# Antibody substitutions against a SPOR domain-containing protein

The target is a SPOR domain-containing protein from Acidobacteriota: MLILQSETKFANGRYPSRIVLRQVKSSLYATHIKIMPPDAEPYFILGCYFSKLEEAKANFRKRCEEIGVSTEPDVIFGQNAN

The starting antibody Fv, with its heavy and light chains each numbered sequentially: VH: QVQLQESGPGLVKPSETLSLTCTVSGGSISSGIYIWGWIRQPPGKGLEWIGSIIPRVMTGYNPSLKSRVTISVDTSKNQFSLKMNSMTAADTAVYYCARLDPGVGYGDSYDPDIYFAYWGQGTLVTVSS VL: QSALTQPPSVSGAPGQRVAISCTGSSAYIGPGNKVHWYQQLPRTAPKLLIYGNSNRPSGVPDRFSGSQSGTSASLVITGLQPEDEADYFCQSLLTSTPSSVFGTGTKVTVL

Folding the sequences together gives this model.
Amino acid sequence: MLILQSETKFANGRYPSRIVLRQVKSSLYATHIKIMPPDAEPYFILGCYFSKLEEAKANFRKRCEEIGVSTEPDVIFGQNAN
Amino acid sequence: QVQLQESGPGLVKPSETLSLTCTVSGGSISSGIYIWGWIRQPPGKGLEWIGSIIPRVMTGYNPSLKSRVTISVDTSKNQFSLKMNSMTAADTAVYYCARLDPGVGYGDSYDPDIYFAYWGQGTLVTVSS
Amino acid sequence: QSALTQPPSVSGAPGQRVAISCTGSSAYIGPGNKVHWYQQLPRTAPKLLIYGNSNRPSGVPDRFSGSQSGTSASLVITGLQPEDEADYFCQSLLTSTPSSVFGTGTKVTVL
Repeated sequence: MLILQSETKFANGRYPSRIVLRQVKSSLYATHIKIMPPDAEPYFILGCYFSKLEEAKANFRKRCEEIGVSTEPDVIFGQNAN
Repeated sequence: QVQLQESGPGLVKPSETLSLTCTVSGGSISSGIYIWGWIRQPPGKGLEWIGSIIPRVMTGYNPSLKSRVTISVDTSKNQFSLKMNSMTAADTAVYYCARLDPGVGYGDSYDPDIYFAYWGQGTLVTVSS
Repeated sequence: QSALTQPPSVSGAPGQRVAISCTGSSAYIGPGNKVHWYQQLPRTAPKLLIYGNSNRPSGVPDRFSGSQSGTSASLVITGLQPEDEADYFCQSLLTSTPSSVFGTGTKVTVL
């Protein structure tokens, strides 16, 4: 389950990427770098794992700051929420 | 089997720029999932990570070296390179290139590990006038 | 001033148990940061010994084991052999970038 994500970082010669915070399973949260190649499925690397959501959120903010991106504002369209 | 081999000058003068190249054989560096790193070791001393690159994704550098280090990739030659400016006697070391084998995970497994599974044999770089 | 500190040396007789600590702050060793260990024989490149705190790659004898607790990790060698005389380094991932740091290194001497 996606909880937070950063804005997408674009750079010349690089795939678009973003920081994500997900719930992986009950009481397990992870931050990752999501890599989005234009012609392939996205994949995730460099995961950090936490049992507490607030620790994962702190790590997410730290990782966003390290690469110079902001948290993406939530835009919820109730018609496609599932 | 993936093999890595360092090449470049063994002697560099103070204040000059070091250029080293790592040639990869038995595998391709164009994948976006492997991490390619440079590590050095002064004679009789410990290992110091210099920096790593995930091609087309990102680079990371040791904060103490970041201002004078650049790592780049040439996918057509299956090579990645290190440039280090403003060399001093303190930079005399054996320089290794290495591949990290990260796990790639989505949501359902243990944390991928980042460790240096494949190393070159190393090349001594001496900084002397 | 390395971020991961190891004892400079440890020693033991053949057959004995030795342990090598690797300590750092929670930025380097903790819930999201796993520790890896390398063996370096004289004048050779380092070789991966333990990854992900406690996993042995194929070909590493089971007398080598690793663990992590708090901000500390440990490599244990049981049944110490003469060929285990080498330098041992811990390593951890620092941040969201492919950043890494090595411990200060430990020389193991077999008496």

Every structure here is computed, and every verdict on binding is a prediction drawn from those structures rather than a measurement.

## Heavy G32N, light P31G and light G32S

Our model suggests that heavy G32N, light P31G and light G32S together leave recognition of the target about the same. Heavy G32 in CDR-H1 makes a backbone hydrogen bond to target Y43, whereas asparagine rests against target Y15 and Y43. In CDR-L1, position 31 stays out of contact, while serine at 32 settles against target C48 and F50. Heavy Y106 also replaces heavy I33 against target Y43. These trades seem to cancel, and the starting design remains the incumbent.

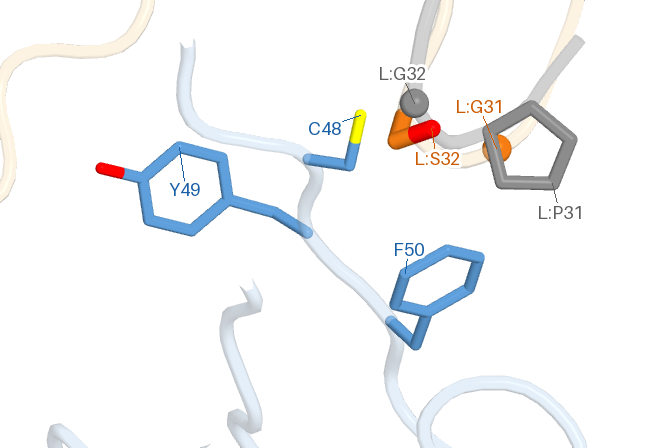
Light G32S and P31G near target C48, Y49 and F50, with old side chains in gray, new ones in orange and target residues in blue. Each close-up shows one of several predicted models, with close polar atoms joined by dashes; the text counts only contacts that most of the models share.

## Heavy I35M

Our calculations indicate that heavy I35M is roughly neutral toward complex formation. This CDR-H1 isoleucine only grazes target L46. Methionine makes no lasting contact, and the antibody shifts position. There was probably little to lose here, and the incumbent stays.

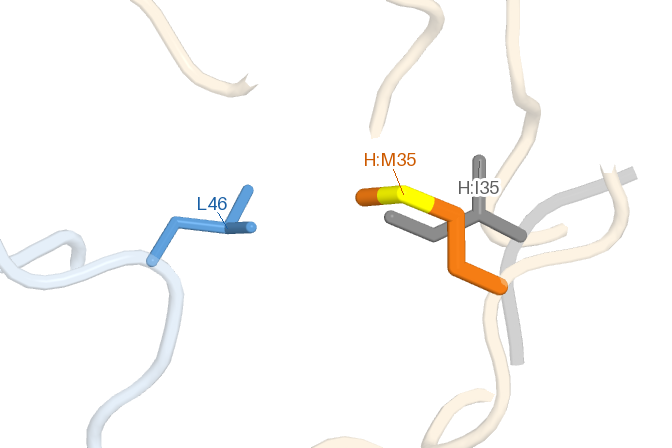
Heavy I35M beside target L46.

## Heavy V57Y and light S96Y

The pair heavy V57Y and light S96Y appears detrimental to predicted binding. Heavy V57 in CDR-H2 makes a hydrophobic contact with target I35, and light S96 in CDR-L3 hydrogen bonds to target E66. Large rings might crowd either site, but the mutant cannot be placed reliably on the target, so that is a guess. Neither is kept.

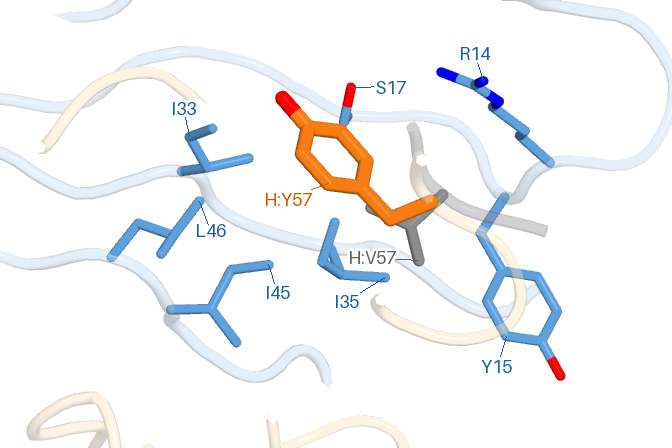
Heavy V57Y with surrounding target residues, including Y15, I33, I35 and I45.

## Heavy D108Q, heavy Y110E and light T95N

Introduce heavy D108Q, heavy Y110E and light T95N, and what you get is a decline in predicted binding. Of the original residues, only heavy Y110 in CDR-H3 reaches the target, brushing Y49. Glutamate swaps its ring for a negative charge, but the modelled complex is too uncertain to show which substitution matters. The incumbent holds.

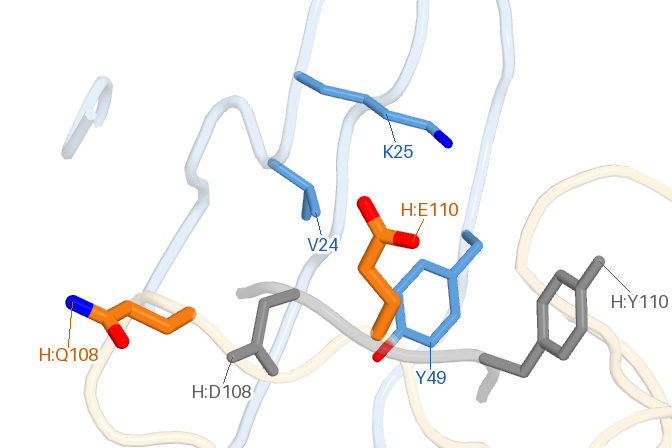
Heavy Y110E and D108Q near target V24, K25 and Y49.

## Heavy Y110M

Following heavy Y110M, the modelled complex shows essentially unchanged binding. Where tyrosine skimmed target Y49, flexible methionine nestles against target L28 and Y49. The antibody moves, bringing heavy Y106 against target Y43 and letting heavy G107 and D111 hydrogen bond to target R22 and H32, respectively. These additions yield no clear advantage, and the mutant is set aside.

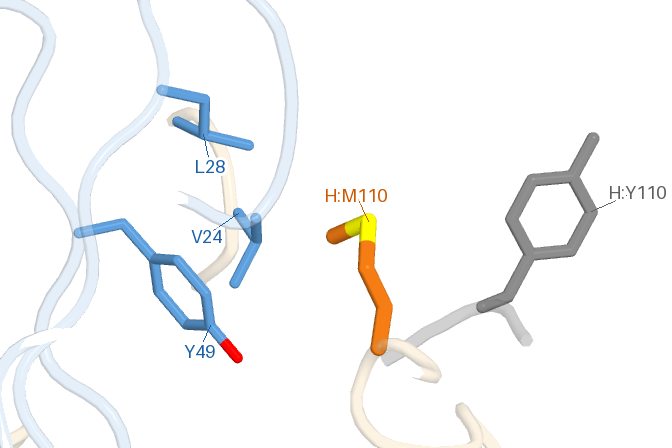
Heavy Y110M near target V24, L28 and Y49, with the old binder overlaid on the new pose.

## Heavy I33K, light P57A and light P98L

For heavy I33K, light P57A and light P98L together, the computed call is favorable. Lysine gives up the contact heavy I33 had with target Y43, and light 57 in CDR-L2 is away from the target either way. In CDR-L3, leucine at 98 sits firmly against target L46, which proline only brushed.

That hydrophobic pairing is a plausible contributor, but the binding position also shifts and no substitution is isolated. All three enter the new incumbent.

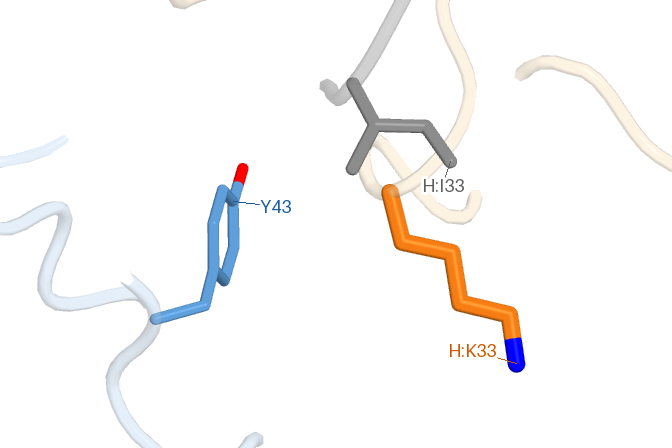
Heavy I33K beside target Y43.

## Heavy S109G and Y110H

Our model suggests that heavy S109G with Y110H has little effect on recognition. Position 109 trades a faint contact with target R22 for faint ones along target F44 to L46. Heavy Y110 now lies against target V24 and L28, whereas histidine moves to target I45 and L46 and forms a backbone hydrogen bond with the latter. CDR-H3 seems to find a comparable alternative seat, and the incumbent is unchanged.

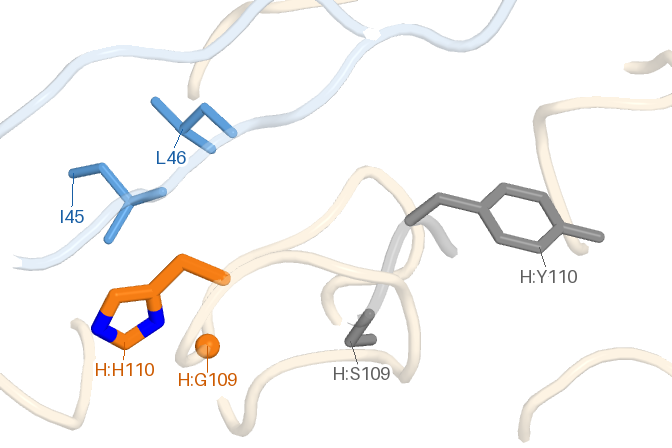
Heavy Y110H and S109G near target I45 and L46, with the old binder superimposed on the new pose.

## Heavy V57I and light S96K

Our calculations indicate that heavy V57I with light S96K disfavors complex formation. Isoleucine keeps valine's contact with target I35, reaches target I45 and makes a backbone hydrogen bond to target R14. Light S96 has no stable partner in this incumbent. Lysine lies against target E66 but also comes close to the positive charge of target K62. Repulsion could explain the decline, though the substitutions are not separated. Both are dropped.

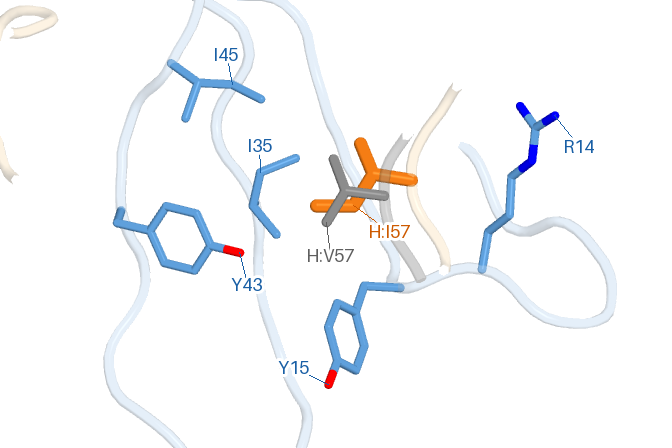
Heavy V57I among target R14, Y15, I35, Y43 and I45.

## Heavy Y110F and light L98S

Heavy Y110F combined with light L98S appears harmful to binding in the model. One removes the hydroxyl from the ring against target V24 and L28, and the other puts a small polar residue where leucine met target L46. Losing that hydrophobic cover may be costly, but no dependable arrangement emerges to confirm it. The incumbent stays.

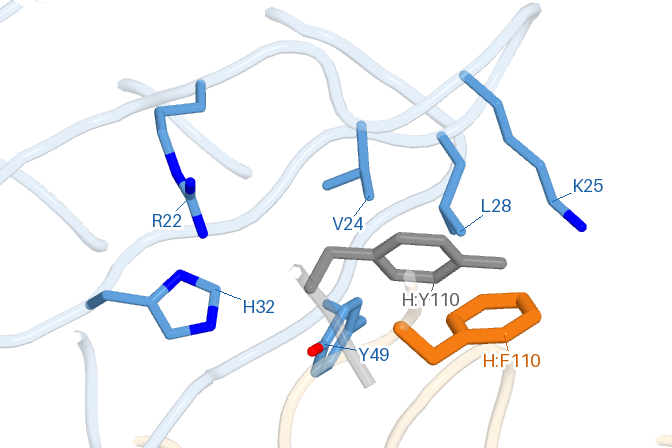
Heavy Y110F near target residues including V24, K25, L28 and Y49.

## Light G32H

Introduce light G32H and you get no real shift in predicted binding. Glycine just brushes target Y49, while the histidine ring leans on both target L28 and Y49. As with serine earlier, there seems to be room for a side chain but little reward. Glycine stays.

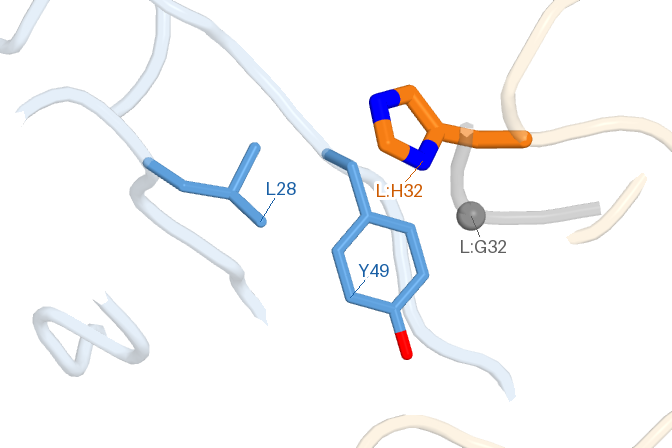
Light G32H beside target L28 and Y49.

## Light L98M

Following light L98M, the complex shows about the same computed binding. Methionine covers target L46 as leucine does, and light T95 gains a hydrogen bond to the backbone of target G47. Either hydrophobic side chain apparently serves, and the incumbent keeps leucine.

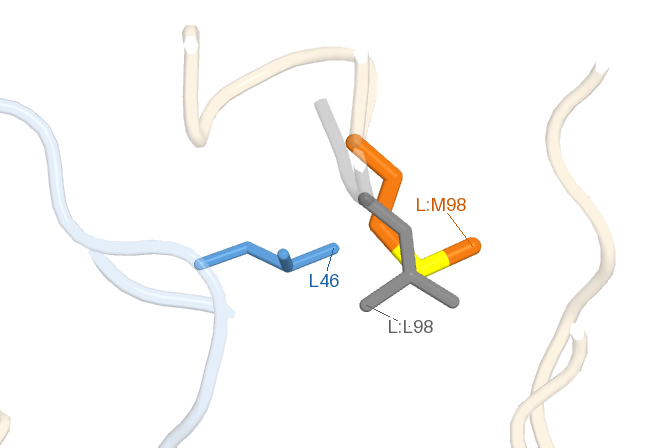
Light L98M against target L46.

## Light T95S

For light T95S, the predicted effect on binding is favorable. This CDR-L3 threonine makes only glancing contact with target L46, G47 and C48, whereas serine fits against L46. Elsewhere, heavy M58 meets target I33, and heavy P102 gains contact with target I45 and a backbone hydrogen bond with target L46.

Removing a methyl group may let both chains seat more closely on this hydrophobic stretch. The mutant becomes the incumbent.

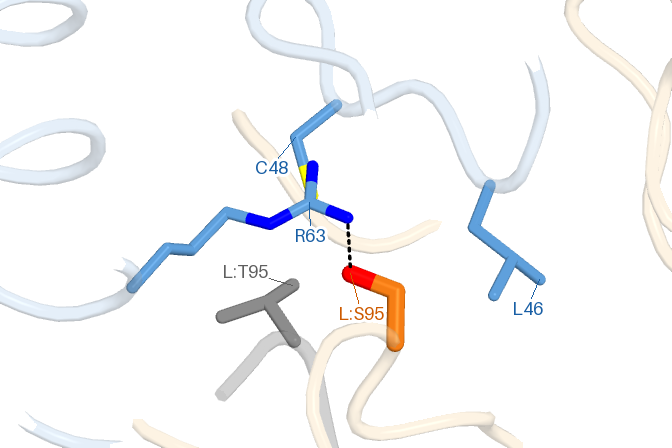
Light T95S near target L46, C48 and R63, with the old binder overlaid on the new pose.

## Heavy Y110L

Our model suggests that heavy Y110L hinders recognition of the target. Tyrosine spans target V24, L28 and Y49, while leucine meets target V24 and K25 instead. Heavy M58 also loses target I33, heavy Y106 loses target E41, and the backbone bond from heavy P102 to target L46 disappears.

Methionine was tolerated in an earlier background, so the problem may be leucine's shorter, branched shape more than the missing ring. Tyrosine stays.

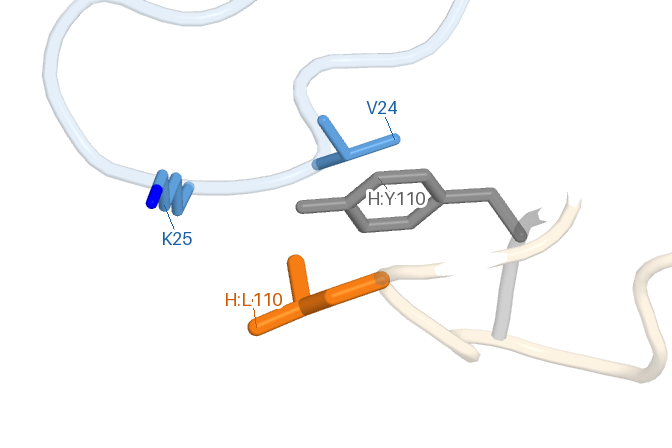
Heavy Y110L near target V24 and K25, with the old binder superimposed on the new pose.

## Heavy V104L

Our calculations indicate that heavy V104L disfavors complex formation. This CDR-H3 valine rests on target Y43, but leucine finds no stable partner. The antibody shifts, taking heavy Y106 to target V24, K25 and L28, while heavy K33, M58 and P102 lose target Y43, I33 and I45, respectively. The site seems sensitive to shape, since even one extra carbon unsettles it. Valine is retained.

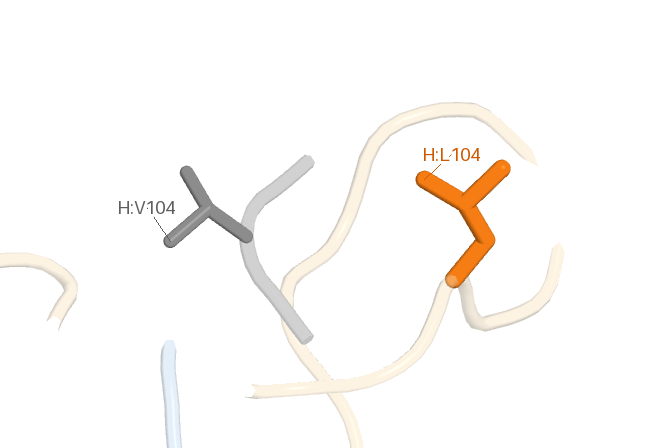
Heavy V104L, with the old binder overlaid on the new pose and no target residue close enough to draw.

## Heavy R56I and G105P

Heavy R56I with G105P appears strongly detrimental to predicted binding. In CDR-H2, isoleucine preserves arginine's contact and backbone hydrogen bond with target Y15. In CDR-H3, proline loses glycine's backbone bond with target F44. Heavy G32 and K33 also let go of target Y43, and heavy P102 leaves target I45.

Proline lacks an amide hydrogen and restricts the backbone, making it the likelier cause, though it is not tested alone. The incumbent stands.

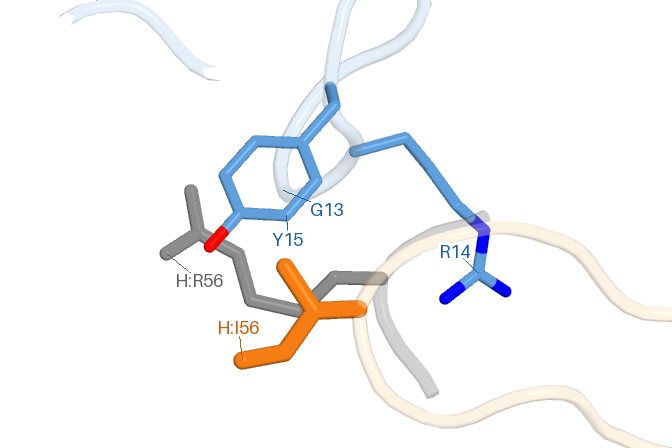
Heavy R56I near target G13, R14 and Y15.

## Heavy G107V, heavy S109F and light S96N

Introduce heavy G107V, heavy S109F and light S96N, and predicted binding declines. Valine loses the backbone hydrogen bond that heavy G107 makes to target R22. Phenylalanine reaches target V24, where serine only grazed R22. Light N96 keeps serine's contact with target R63 but not its hydrogen bond to target E66.

Heavy M58 gains target L46, while heavy P102 loses it and heavy Y110 leaves target L28. The lost bonds and packing may outweigh the new contacts, and none of the substitutions is kept.

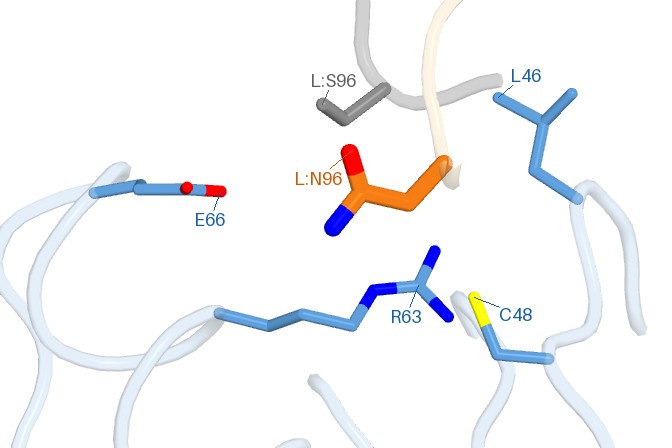
Light S96N near target L46, C48, R63 and E66, with the old binder superimposed on the new pose.

## Heavy L100W and light L94N

Following heavy L100W and light L94N, the modelled complex shows improved binding. Light L94 has no target partner, but asparagine hydrogen bonds to target E66, a natural match for its amide. Heavy 100 stays off the target as either residue, so any effect of tryptophan is probably indirect.

Light S95 gains a backbone hydrogen bond to target R63, heavy V104 reaches target I45, and heavy Y110 reaches target K25. Heavy P102 loses its backbone bond with target L46, and heavy P112 leaves target Y49. The credit cannot be divided, and both substitutions join the incumbent.

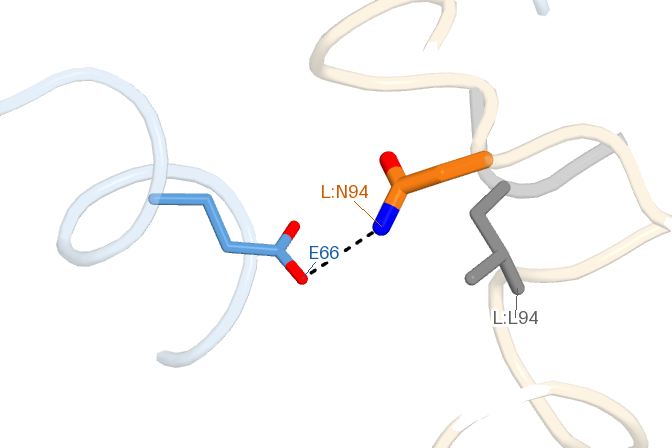
Light L94N beside target E66.

## Heavy G105I

For heavy G105I, the computed call is neutral. Isoleucine preserves the backbone hydrogen bond with target F44 and adds contact with target H32. Set beside the proline mutant, this suggests that the backbone matters more here than side-chain size. The incumbent keeps glycine.

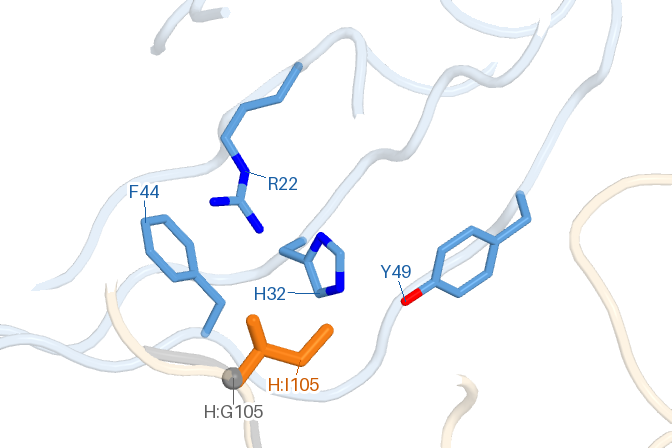
Heavy G105I among target R22, H32, F44 and Y49.

## The final design

The best design overall carries heavy I33K and L100W with light P57A, L94N, T95S and P98L. It is predicted to bind far better than the start, with a confidently modelled interface.

Its sequence is: VH: QVQLQESGPGLVKPSETLSLTCTVSGGSISSGKYIWGWIRQPPGKGLEWIGSIIPRVMTGYNPSLKSRVTISVDTSKNQFSLKMNSMTAADTAVYYCARWDPGVGYGDSYDPDIYFAYWGQGTLVTVSS VL: QSALTQPPSVSGAPGQRVAISCTGSSAYIGPGNKVHWYQQLPRTAPKLLIYGNSNRASGVPDRFSGSQSGTSASLVITGLQPEDEADYFCQSLNSSTLSSVFGTGTKVTVL

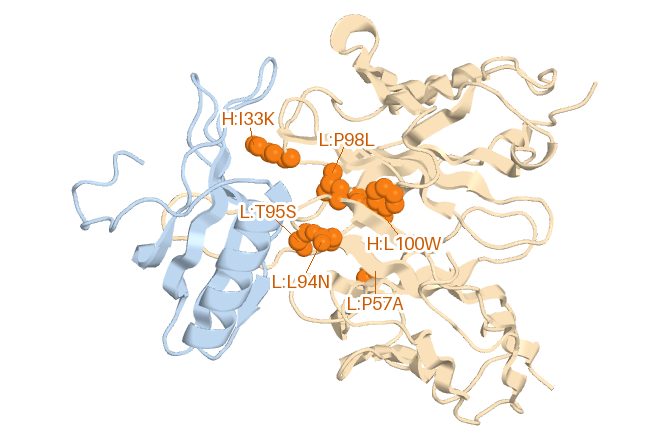
The final complex, with the target in pale blue, the binder in pale orange and side chains that differ from the start as orange spheres.

## What this target wants

The predictions favor a close fit along target Y43 to L46. Heavy K33, V104 and Y106 gather around target Y43, heavy P102 covers target I45 and L46, and small light S95 fits against L46. Leucine and methionine do equally well at light 98. Backbone hydrogen bonds link heavy G32, G105 and G107 to target Y43, F44 and R22, respectively.

Around that center, the models favor hydrophobic heavy V57 and M58 on target I35 and I33, heavy R56 against target Y15, and the broad ring of heavy Y110 across target V24, K25, L28 and Y49. The helix bearing target R63 and E66 suits small, uncharged hydrogen-bonding residues: light N94, S95 and S96.

The clearest substitutions to avoid are leucine at heavy 104 or 110, each predicted to hurt on its own. Proline at heavy 105, valine at heavy 107, serine at light 98, larger residues at heavy 57 and replacements for light S96, particularly a positive charge near target K62, are suspect on evidence from combined mutants only. Extra contact at light 32 or heavy 105 brings no clear predicted gain.